Fitting a nanobody to a putative pterin-4-alpha-carbinolamine dehydratase

How can a binder cover small nonpolar patches while accommodating the opposite charges around them? This mostly helical site on a putative pterin-4-alpha-carbinolamine dehydratase from Actinomycetes sets alanine, valine and leucine among glutamates and arginines, which are costly to separate from water.

Target sequence: MGLLDDDRITAALTELDGWQRDGDAIAKTFTFSSFGAAMAFMAAAAPRIDEMDHHPEWSNVYDRVTVRLSSHDAGGITERDVTLATVLEQVSGTVP

Starting nanobody sequence: QVQLQESGGGLVQAGGSLRLSCTTSGFGSSLYVHSWFRQAPGEEREFVGAINGFLDLTDYADSVEGRFTISRDNAKNTFYLQMNSLKTEDTAVYYCARGVLVDDRDLRGARFDVWGQGTQVTVSS

The predicted pose of the binder on its target:
């Protein structure tokens, strides 16, 4: 596990719809059908995040969840950030 | 939403070869773990092998290592299981699966949430 260079980050982002680089992080805002759906997303994601032991910086406003992923111990974006983004995409598909 | 469909199963003589295909219904992402499992009658589903294109990693069960190869078509949403030197013990229903890593290098330990319907492989002596 280690820092991804710019080419690897770009490659990952081409496969992650709606994710963008934000300095030393990757970020996306998920929009759901309601506040309840946004909360269901976060609740469904929580055990997956715990299992990975890699936590996002995220926030919820109404029907939106804004997520920012970075690896502070490595000082940037790592394979684990890309993996967590993939987990969140998978979980988001299970919520109406 | 995402669907997986296997093809290429059939009857083959021991020592022979067979190639299975798995086609995804959506954009094929190298970020996912793509895997093959198999299940013989009365047995539990058994890991065969996996690939993750982003990490450039493969993993194979000991029973098939050196005989089976997983690959992915660069231009298509398809991945393959090439099975060589087949044995009667390889007789099973083969399933392709898609998963997401839990640990960043452990393909076998991924969480597999999408499964195909299965394709029968029968190896006769």

All structures and outcomes here are computed predictions, untested by experiment. Numbering is sequential along each chain and follows no antibody scheme. Every mutation is in the binder, and each candidate is built from and compared with the working design, the highest-ranked so far.

Problem. Binder Asp103, in the CDR3 loop, has no steady target contact. Does p.Asp103Arg weaken or strengthen the predicted grip?

Solution. It strengthens the predicted grip, and this candidate becomes the working design. Arg103 has no steady partner either, so the contacts do not explain the gain.

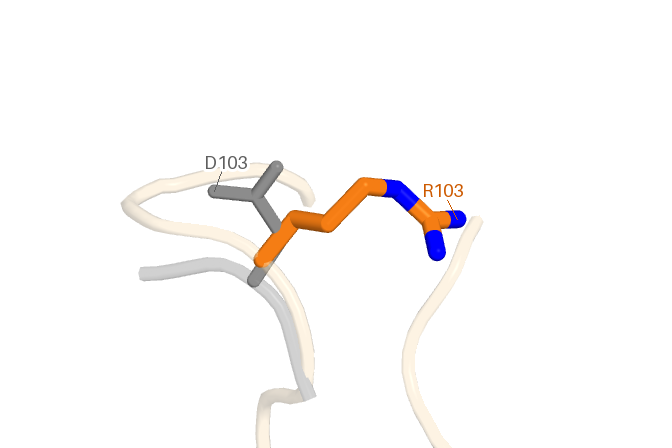
The p.Asp103Arg site, with the old side chain gray and the new orange; target residues, blue in close-ups, are too distant to appear. These views use one predicted model apiece and draw its polar contacts as dashes; the discussion ignores those that don't recur across predictions.

Problem. Binder Arg111, in CDR3, forms a salt bridge with target Glu51 and lies against target Arg48 despite their like charges. Is p.Arg111Asp predicted to improve on the working design?

Solution. No, it is a large predicted step backward, with no reliable placement on the target. Aspartate might attract Arg48, but it probably repels Glu51 and is too short to replace arginine's packing surface.

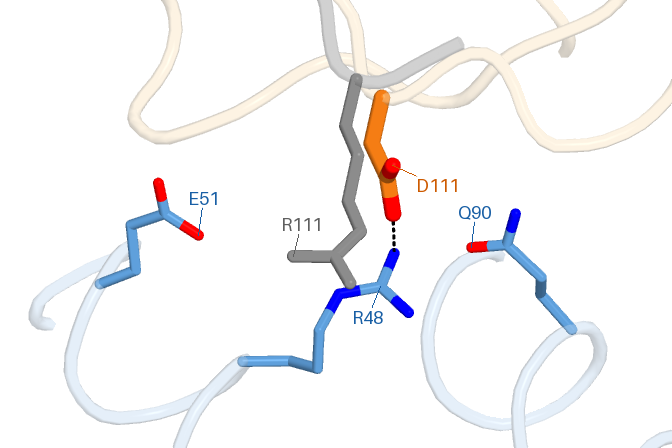
Mutation p.Arg111Asp beside target Arg48, Glu51 and Gln90.

Problem. Binder Phe54, in CDR2, rests against target Arg8, Ala12 and Val82, and its backbone hydrogen-bonds to Arg8. Is p.Phe54Leu likely to gain or lose affinity?

Solution. It is predicted to lose affinity. Leu54 keeps the backbone bond and Val82 but trades packing against Arg8 and Ala12 for target Glu79. Among other shifts, binder Asp56 gains a salt bridge to Arg8, while binder Arg105 loses its bridge to Glu79. Leucine seems a poor substitute for a broad, flat ring.

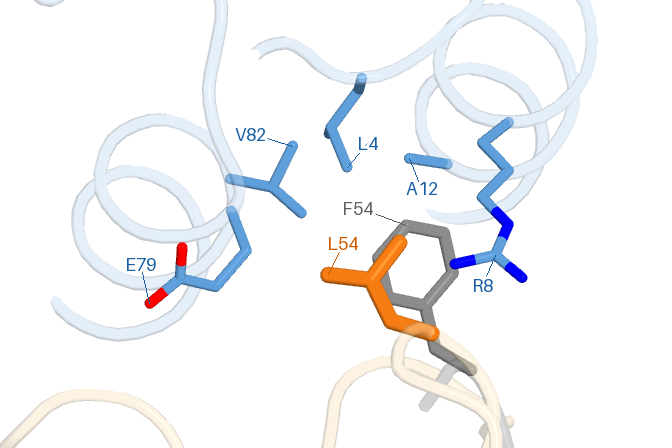
Mutation p.Phe54Leu among target Arg8, Ala12, Glu79 and Val82.

Problem. Binder Val100, in CDR3, touches target Thr86 and Val87. Does p.Val100Tyr undermine what the working design does well?

Solution. No, it keeps pace in the prediction, though it is not carried forward. Tyr100 retains Val87 and exchanges Thr86 for target Arg48, while binder Leu31 picks up target Ala12 and Thr86, and binder Tyr32 reaches target Gln90. These changes apparently balance.

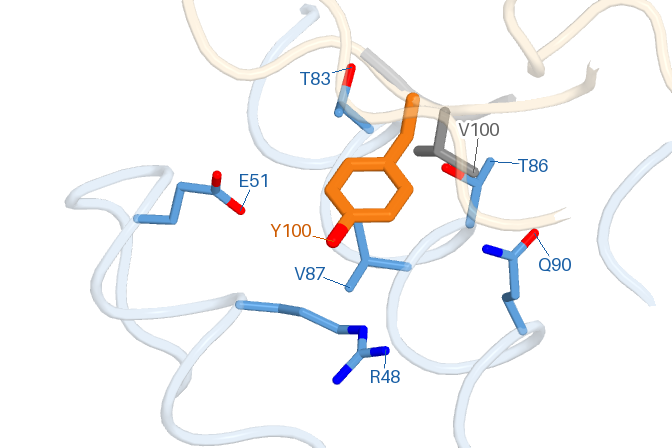
Mutation p.Val100Tyr near target Arg48, Thr86, Val87 and Gln90.

Problem. Mutation p.Phe54Asp puts an acid in place of the ring lying against target Arg8, Ala12 and Val82. Does predicted affinity rise or fall?

Solution. Predicted affinity falls sharply, and no dependable binding pose emerges. Any attraction to Arg8 probably cannot repay losing the ring and placing a charge beside nonpolar groups.

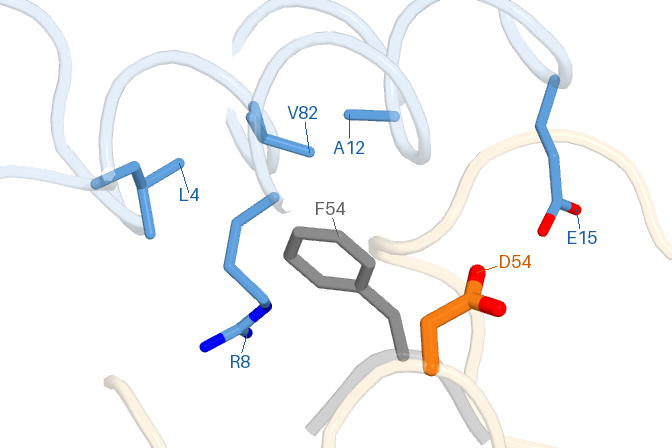
Mutation p.Phe54Asp overlaid on the earlier pose, with target Arg8, Ala12, Glu15 and Val82.

Problem. Mutation p.Phe54Gly removes the side chain from that same patch. Does it weaken or strengthen the modelled grip?

Solution. It greatly weakens the modelled grip, leaving the binder's placement uncertain. Glycine adds no charge, so lost packing, perhaps with a looser loop, appears sufficient to do the damage.

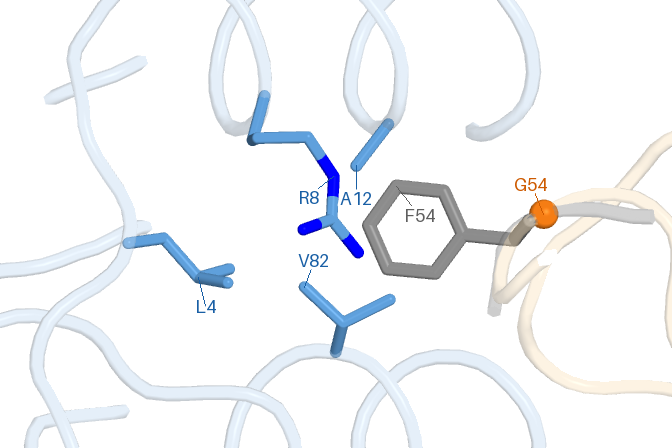
Mutation p.Phe54Gly overlaid on the earlier pose, with target Arg8, Ala12 and Val82.

Problem. Binder Phe54 covers target Arg8, Ala12 and Val82, while binder Arg105, in CDR3, pairs with target Glu79. Is p.Phe54Tyr/p.Arg105Gly a predicted improvement?

Solution. No, it is a predicted step backward. Tyr54 adds a hydrogen bond to the backbone of Arg8 but leaves Val82, and Gly105 has no lasting contact. The missing salt bridge is a plausible cause, although the paired mutations prevent firm attribution.

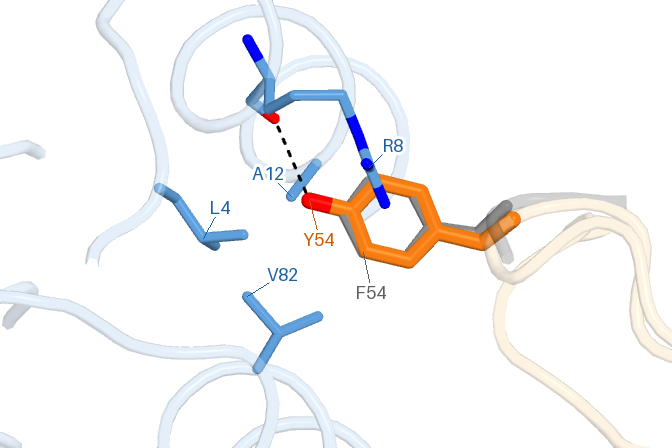
Mutation p.Phe54Tyr beside target Leu4, Arg8, Ala12 and Val82.

Problem. Binder Arg105 and Arg111 form salt bridges with target Glu79 and Glu51, respectively, and Arg111 also leans on target Arg48. Is p.Arg105Trp/p.Arg111Ser likely to gain or lose affinity?

Solution. It is expected to lose a great deal. Trp105 finds no steady partner, while Ser111 hydrogen-bonds to target Arg48 and Gln90. Those bonds apparently cannot replace the salt bridges and packing, though neither mutation can be blamed alone.

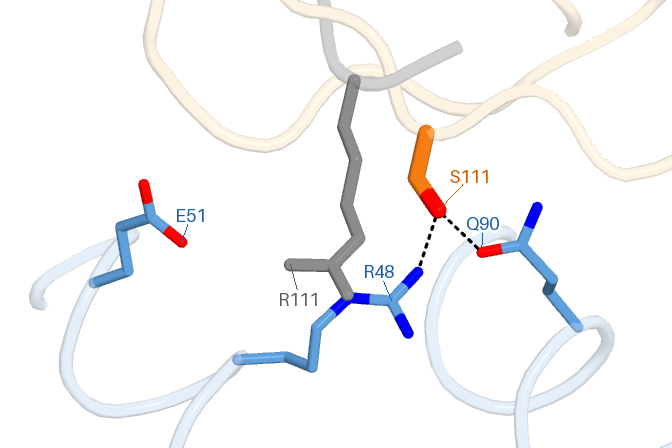
Mutation p.Arg111Ser beside target Arg48, Glu51 and Gln90.

Problem. Candidate p.Phe54Tyr/p.Arg111Phe alters both the ring on target Arg8, Ala12 and Val82 and the arginine touching target Arg48 and Glu51. Does it undermine the working design?

Solution. No, it is predicted to build on it, and both mutations are carried forward. Tyr54 keeps the ring's contacts and adds a hydrogen bond to the backbone of Arg8. Phe111 lies against Arg48, binder Arg103 takes over the salt bridge to Glu51, and binder Val100 and Asp113 gain packing against target Gln90. A ring at 111 plausibly supplies the bulk that aspartate and serine lack without arginine's repulsion, but the gain belongs to the pair.

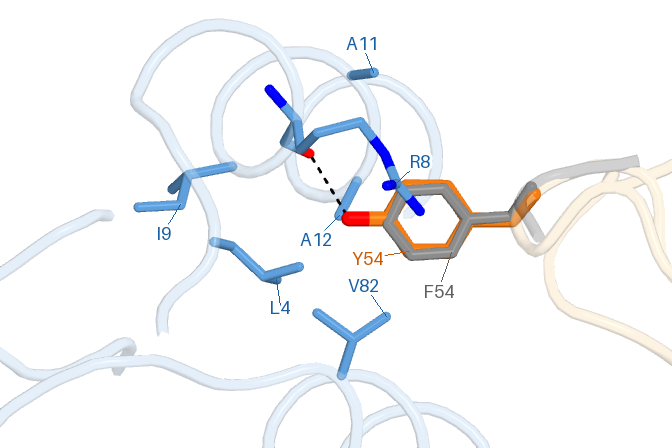
Mutation p.Phe54Tyr among target Arg8, Ile9, Ala12 and Val82.

Problem. Binder Val100 now touches target Thr86, Val87 and Gln90. Does p.Val100Trp gain or lose predicted affinity?

Solution. It loses predicted affinity heavily and yields no trustworthy pose. Tyrosine was tolerated here, so some extra bulk can fit. Tryptophan's wider ring system may exceed the space, particularly with binder Phe111 now present.

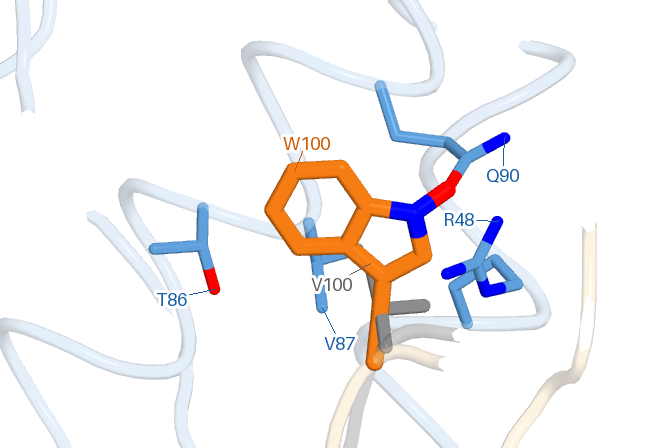
Mutation p.Val100Trp near target Arg48, Thr86, Val87 and Gln90.

Problem. Binder Tyr54 engages target Arg8, Ala12 and Val82, while binder Asp113, in CDR3, touches and hydrogen-bonds to target Gln90. Does p.Tyr54Arg/p.Asp113Asn weaken or strengthen the computed grip?

Solution. It severely weakens the computed grip, and the complex cannot be modelled with confidence. Arg54 would remove the ring and bring positive charge toward Arg8, a likely penalty, but Asn113 may also contribute.

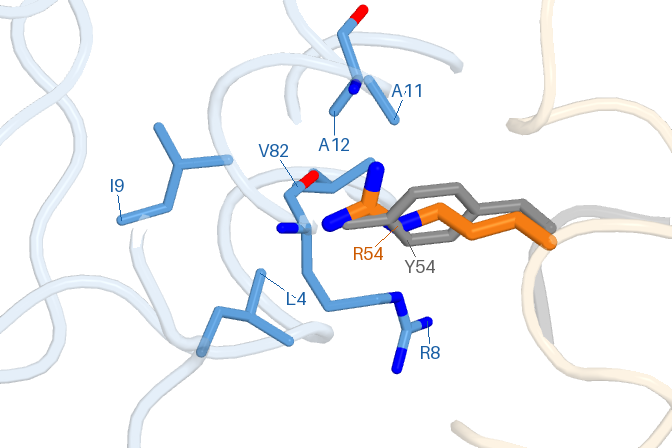
Mutation p.Tyr54Arg overlaid on the earlier pose, with target Arg8, Ala12 and Val82.

Problem. Binder Gly28, in CDR1, only grazes target Glu15. Is p.Gly28Arg predicted to be an improvement?

Solution. No, it is a major predicted setback, with no reliable pose. A nearby acid does not guarantee a salt bridge. Arginine might instead disturb the loop's existing hydrogen bonds to Glu15, though the contacts cannot settle this.

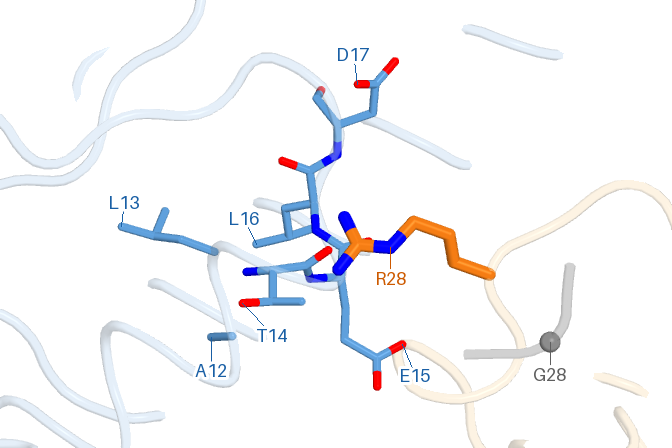
Mutation p.Gly28Arg overlaid on the earlier pose, with target Thr14, Glu15, Leu16 and Asp17.

Problem. Binder Tyr32, in CDR1, sits against target Thr86. Is p.Tyr32Val likely to gain or lose affinity?

Solution. A large loss is predicted, and the binding geometry becomes uncertain. Valine is probably too short to cover Thr86, and the ring may also support neighbouring binder loops.

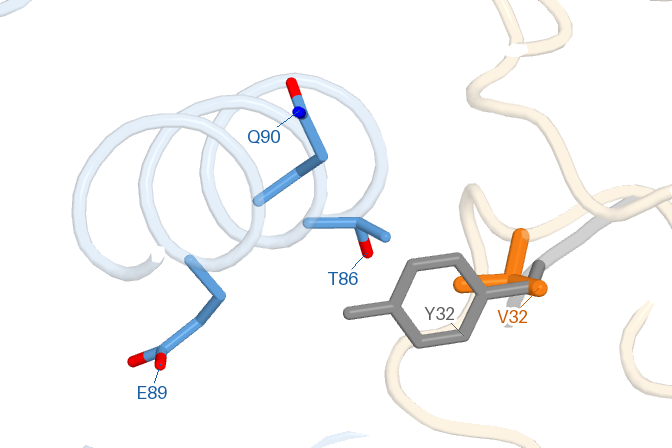
Mutation p.Tyr32Val overlaid on the earlier pose, with target Thr86, Glu89 and Gln90.

Problem. Binder Leu55, in CDR2, rests on target Glu79. Does p.Leu55Lys undermine what the working design does well?

Solution. Yes, it badly undermines predicted binding, leaving no convincing pose. Glu79 already pairs with binder Arg105, so leucine's nonpolar packing may be worth more here than another positive charge.

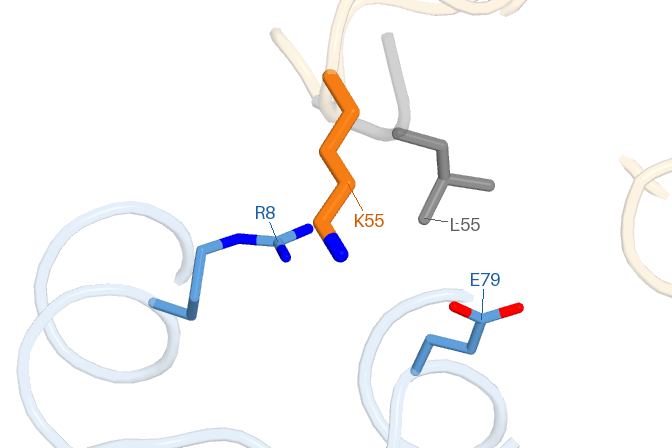
Mutation p.Leu55Lys overlaid on the earlier pose, with target Arg8 and Glu79.

Problem. Mutation p.Gly28Leu replaces the glycine that brushes target Glu15 with a branched, nonpolar residue. Does it gain or lose predicted affinity?

Solution. It gains predicted affinity and joins the working design. Leu28 makes no steady target contact, so the interface offers no direct explanation. Leucine may restrain the loop without the charge that arginine brings.

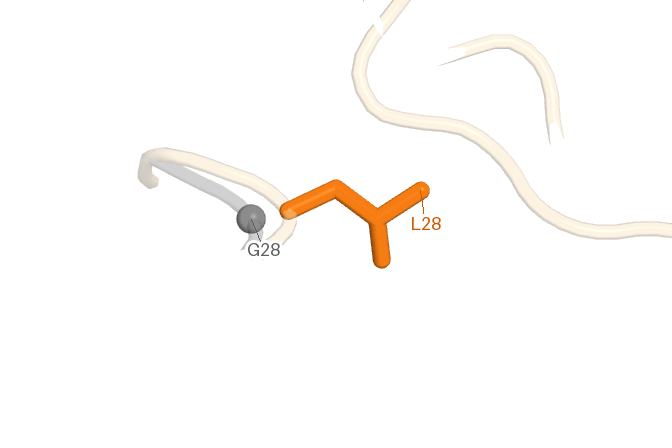
The p.Gly28Leu site, with no target residue near enough to draw.

Problem. Binder Tyr54 covers target Arg8, Ala12 and Val82 and hydrogen-bonds to Arg8, while binder Thr58, in CDR2, has no steady contact. Does p.Tyr54Phe/p.Thr58Ile weaken or strengthen the predicted grip?

Solution. Neither: the predicted grip is essentially unchanged, and the working design stays. Phe54 preserves the packing and its own backbone bond but loses the bond to the backbone of Arg8. Ile58 finds no partner. Unless the mutations offset each other, the ring matters more than its hydroxyl.

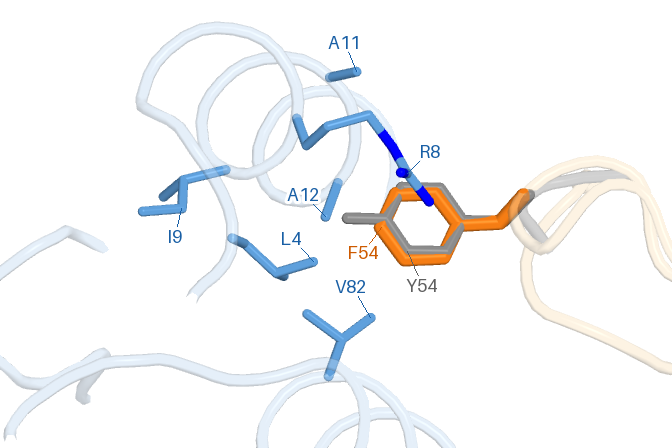
Mutation p.Tyr54Phe among target Arg8, Ala12 and Val82.

Problem. Binder Ser30, in CDR1, hydrogen-bonds to target Glu15 through both backbone and side chain. Is p.Ser30Phe a predicted improvement?

Solution. No, it is predicted to be far worse, with no dependable placement. Phenylalanine lacks serine's hydroxyl and probably crowds the loop away from Glu15.

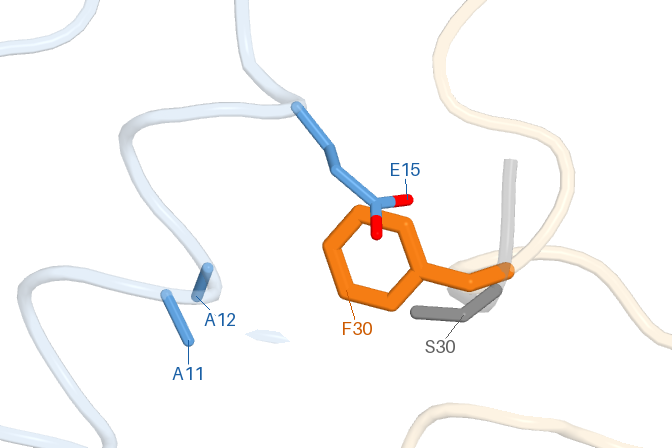
Mutation p.Ser30Phe overlaid on the earlier pose, with target Ala11, Ala12 and Glu15.

The best design overall carries p.Gly28Leu/p.Phe54Tyr/p.Asp103Arg/p.Arg111Phe. It ranks far above the start, and its interface is predicted with confidence.

Final sequence: QVQLQESGGGLVQAGGSLRLSCTTSGFLSSLYVHSWFRQAPGEEREFVGAINGYLDLTDYADSVEGRFTISRDNAKNTFYLQMNSLKTEDTAVYYCARGVLVRDRDLRGAFFDVWGQGTQVTVSS

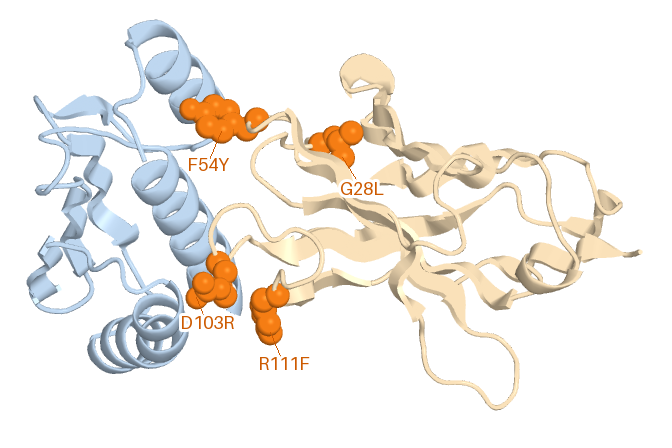
The whole final complex, with the target pale blue, the binder pale orange and side chains that differ from the start as orange spheres.

The predictions favor an aromatic ring, phenylalanine or tyrosine, at binder position 54 over target Arg8, Ala12 and Val82. In CDR1 they favor a small hydrogen-bond donor at 30, which joins binder Phe27, Ser29 and Leu31 around target Glu15, along with tyrosine at 32 against target Thr86 and leucine at 28. Binder position 100 accepts valine or, in the setting tried, tyrosine.

Around the charged residues, the favored design places binder Leu55 and Arg105 against target Glu79, binder Asp104 against target Arg80, and binder Arg103 against target Glu51. Binder Phe111 offers target Arg48 an uncharged face, and binder Asp113 hydrogen-bonds to target Gln90. The predictions argue against removing the binder's rings at 32 or 54, adding bulk at 30, using tryptophan at 100, or putting a short polar residue at 111. They also discourage positive charge at 28 or 55, even though a target glutamate lies near each.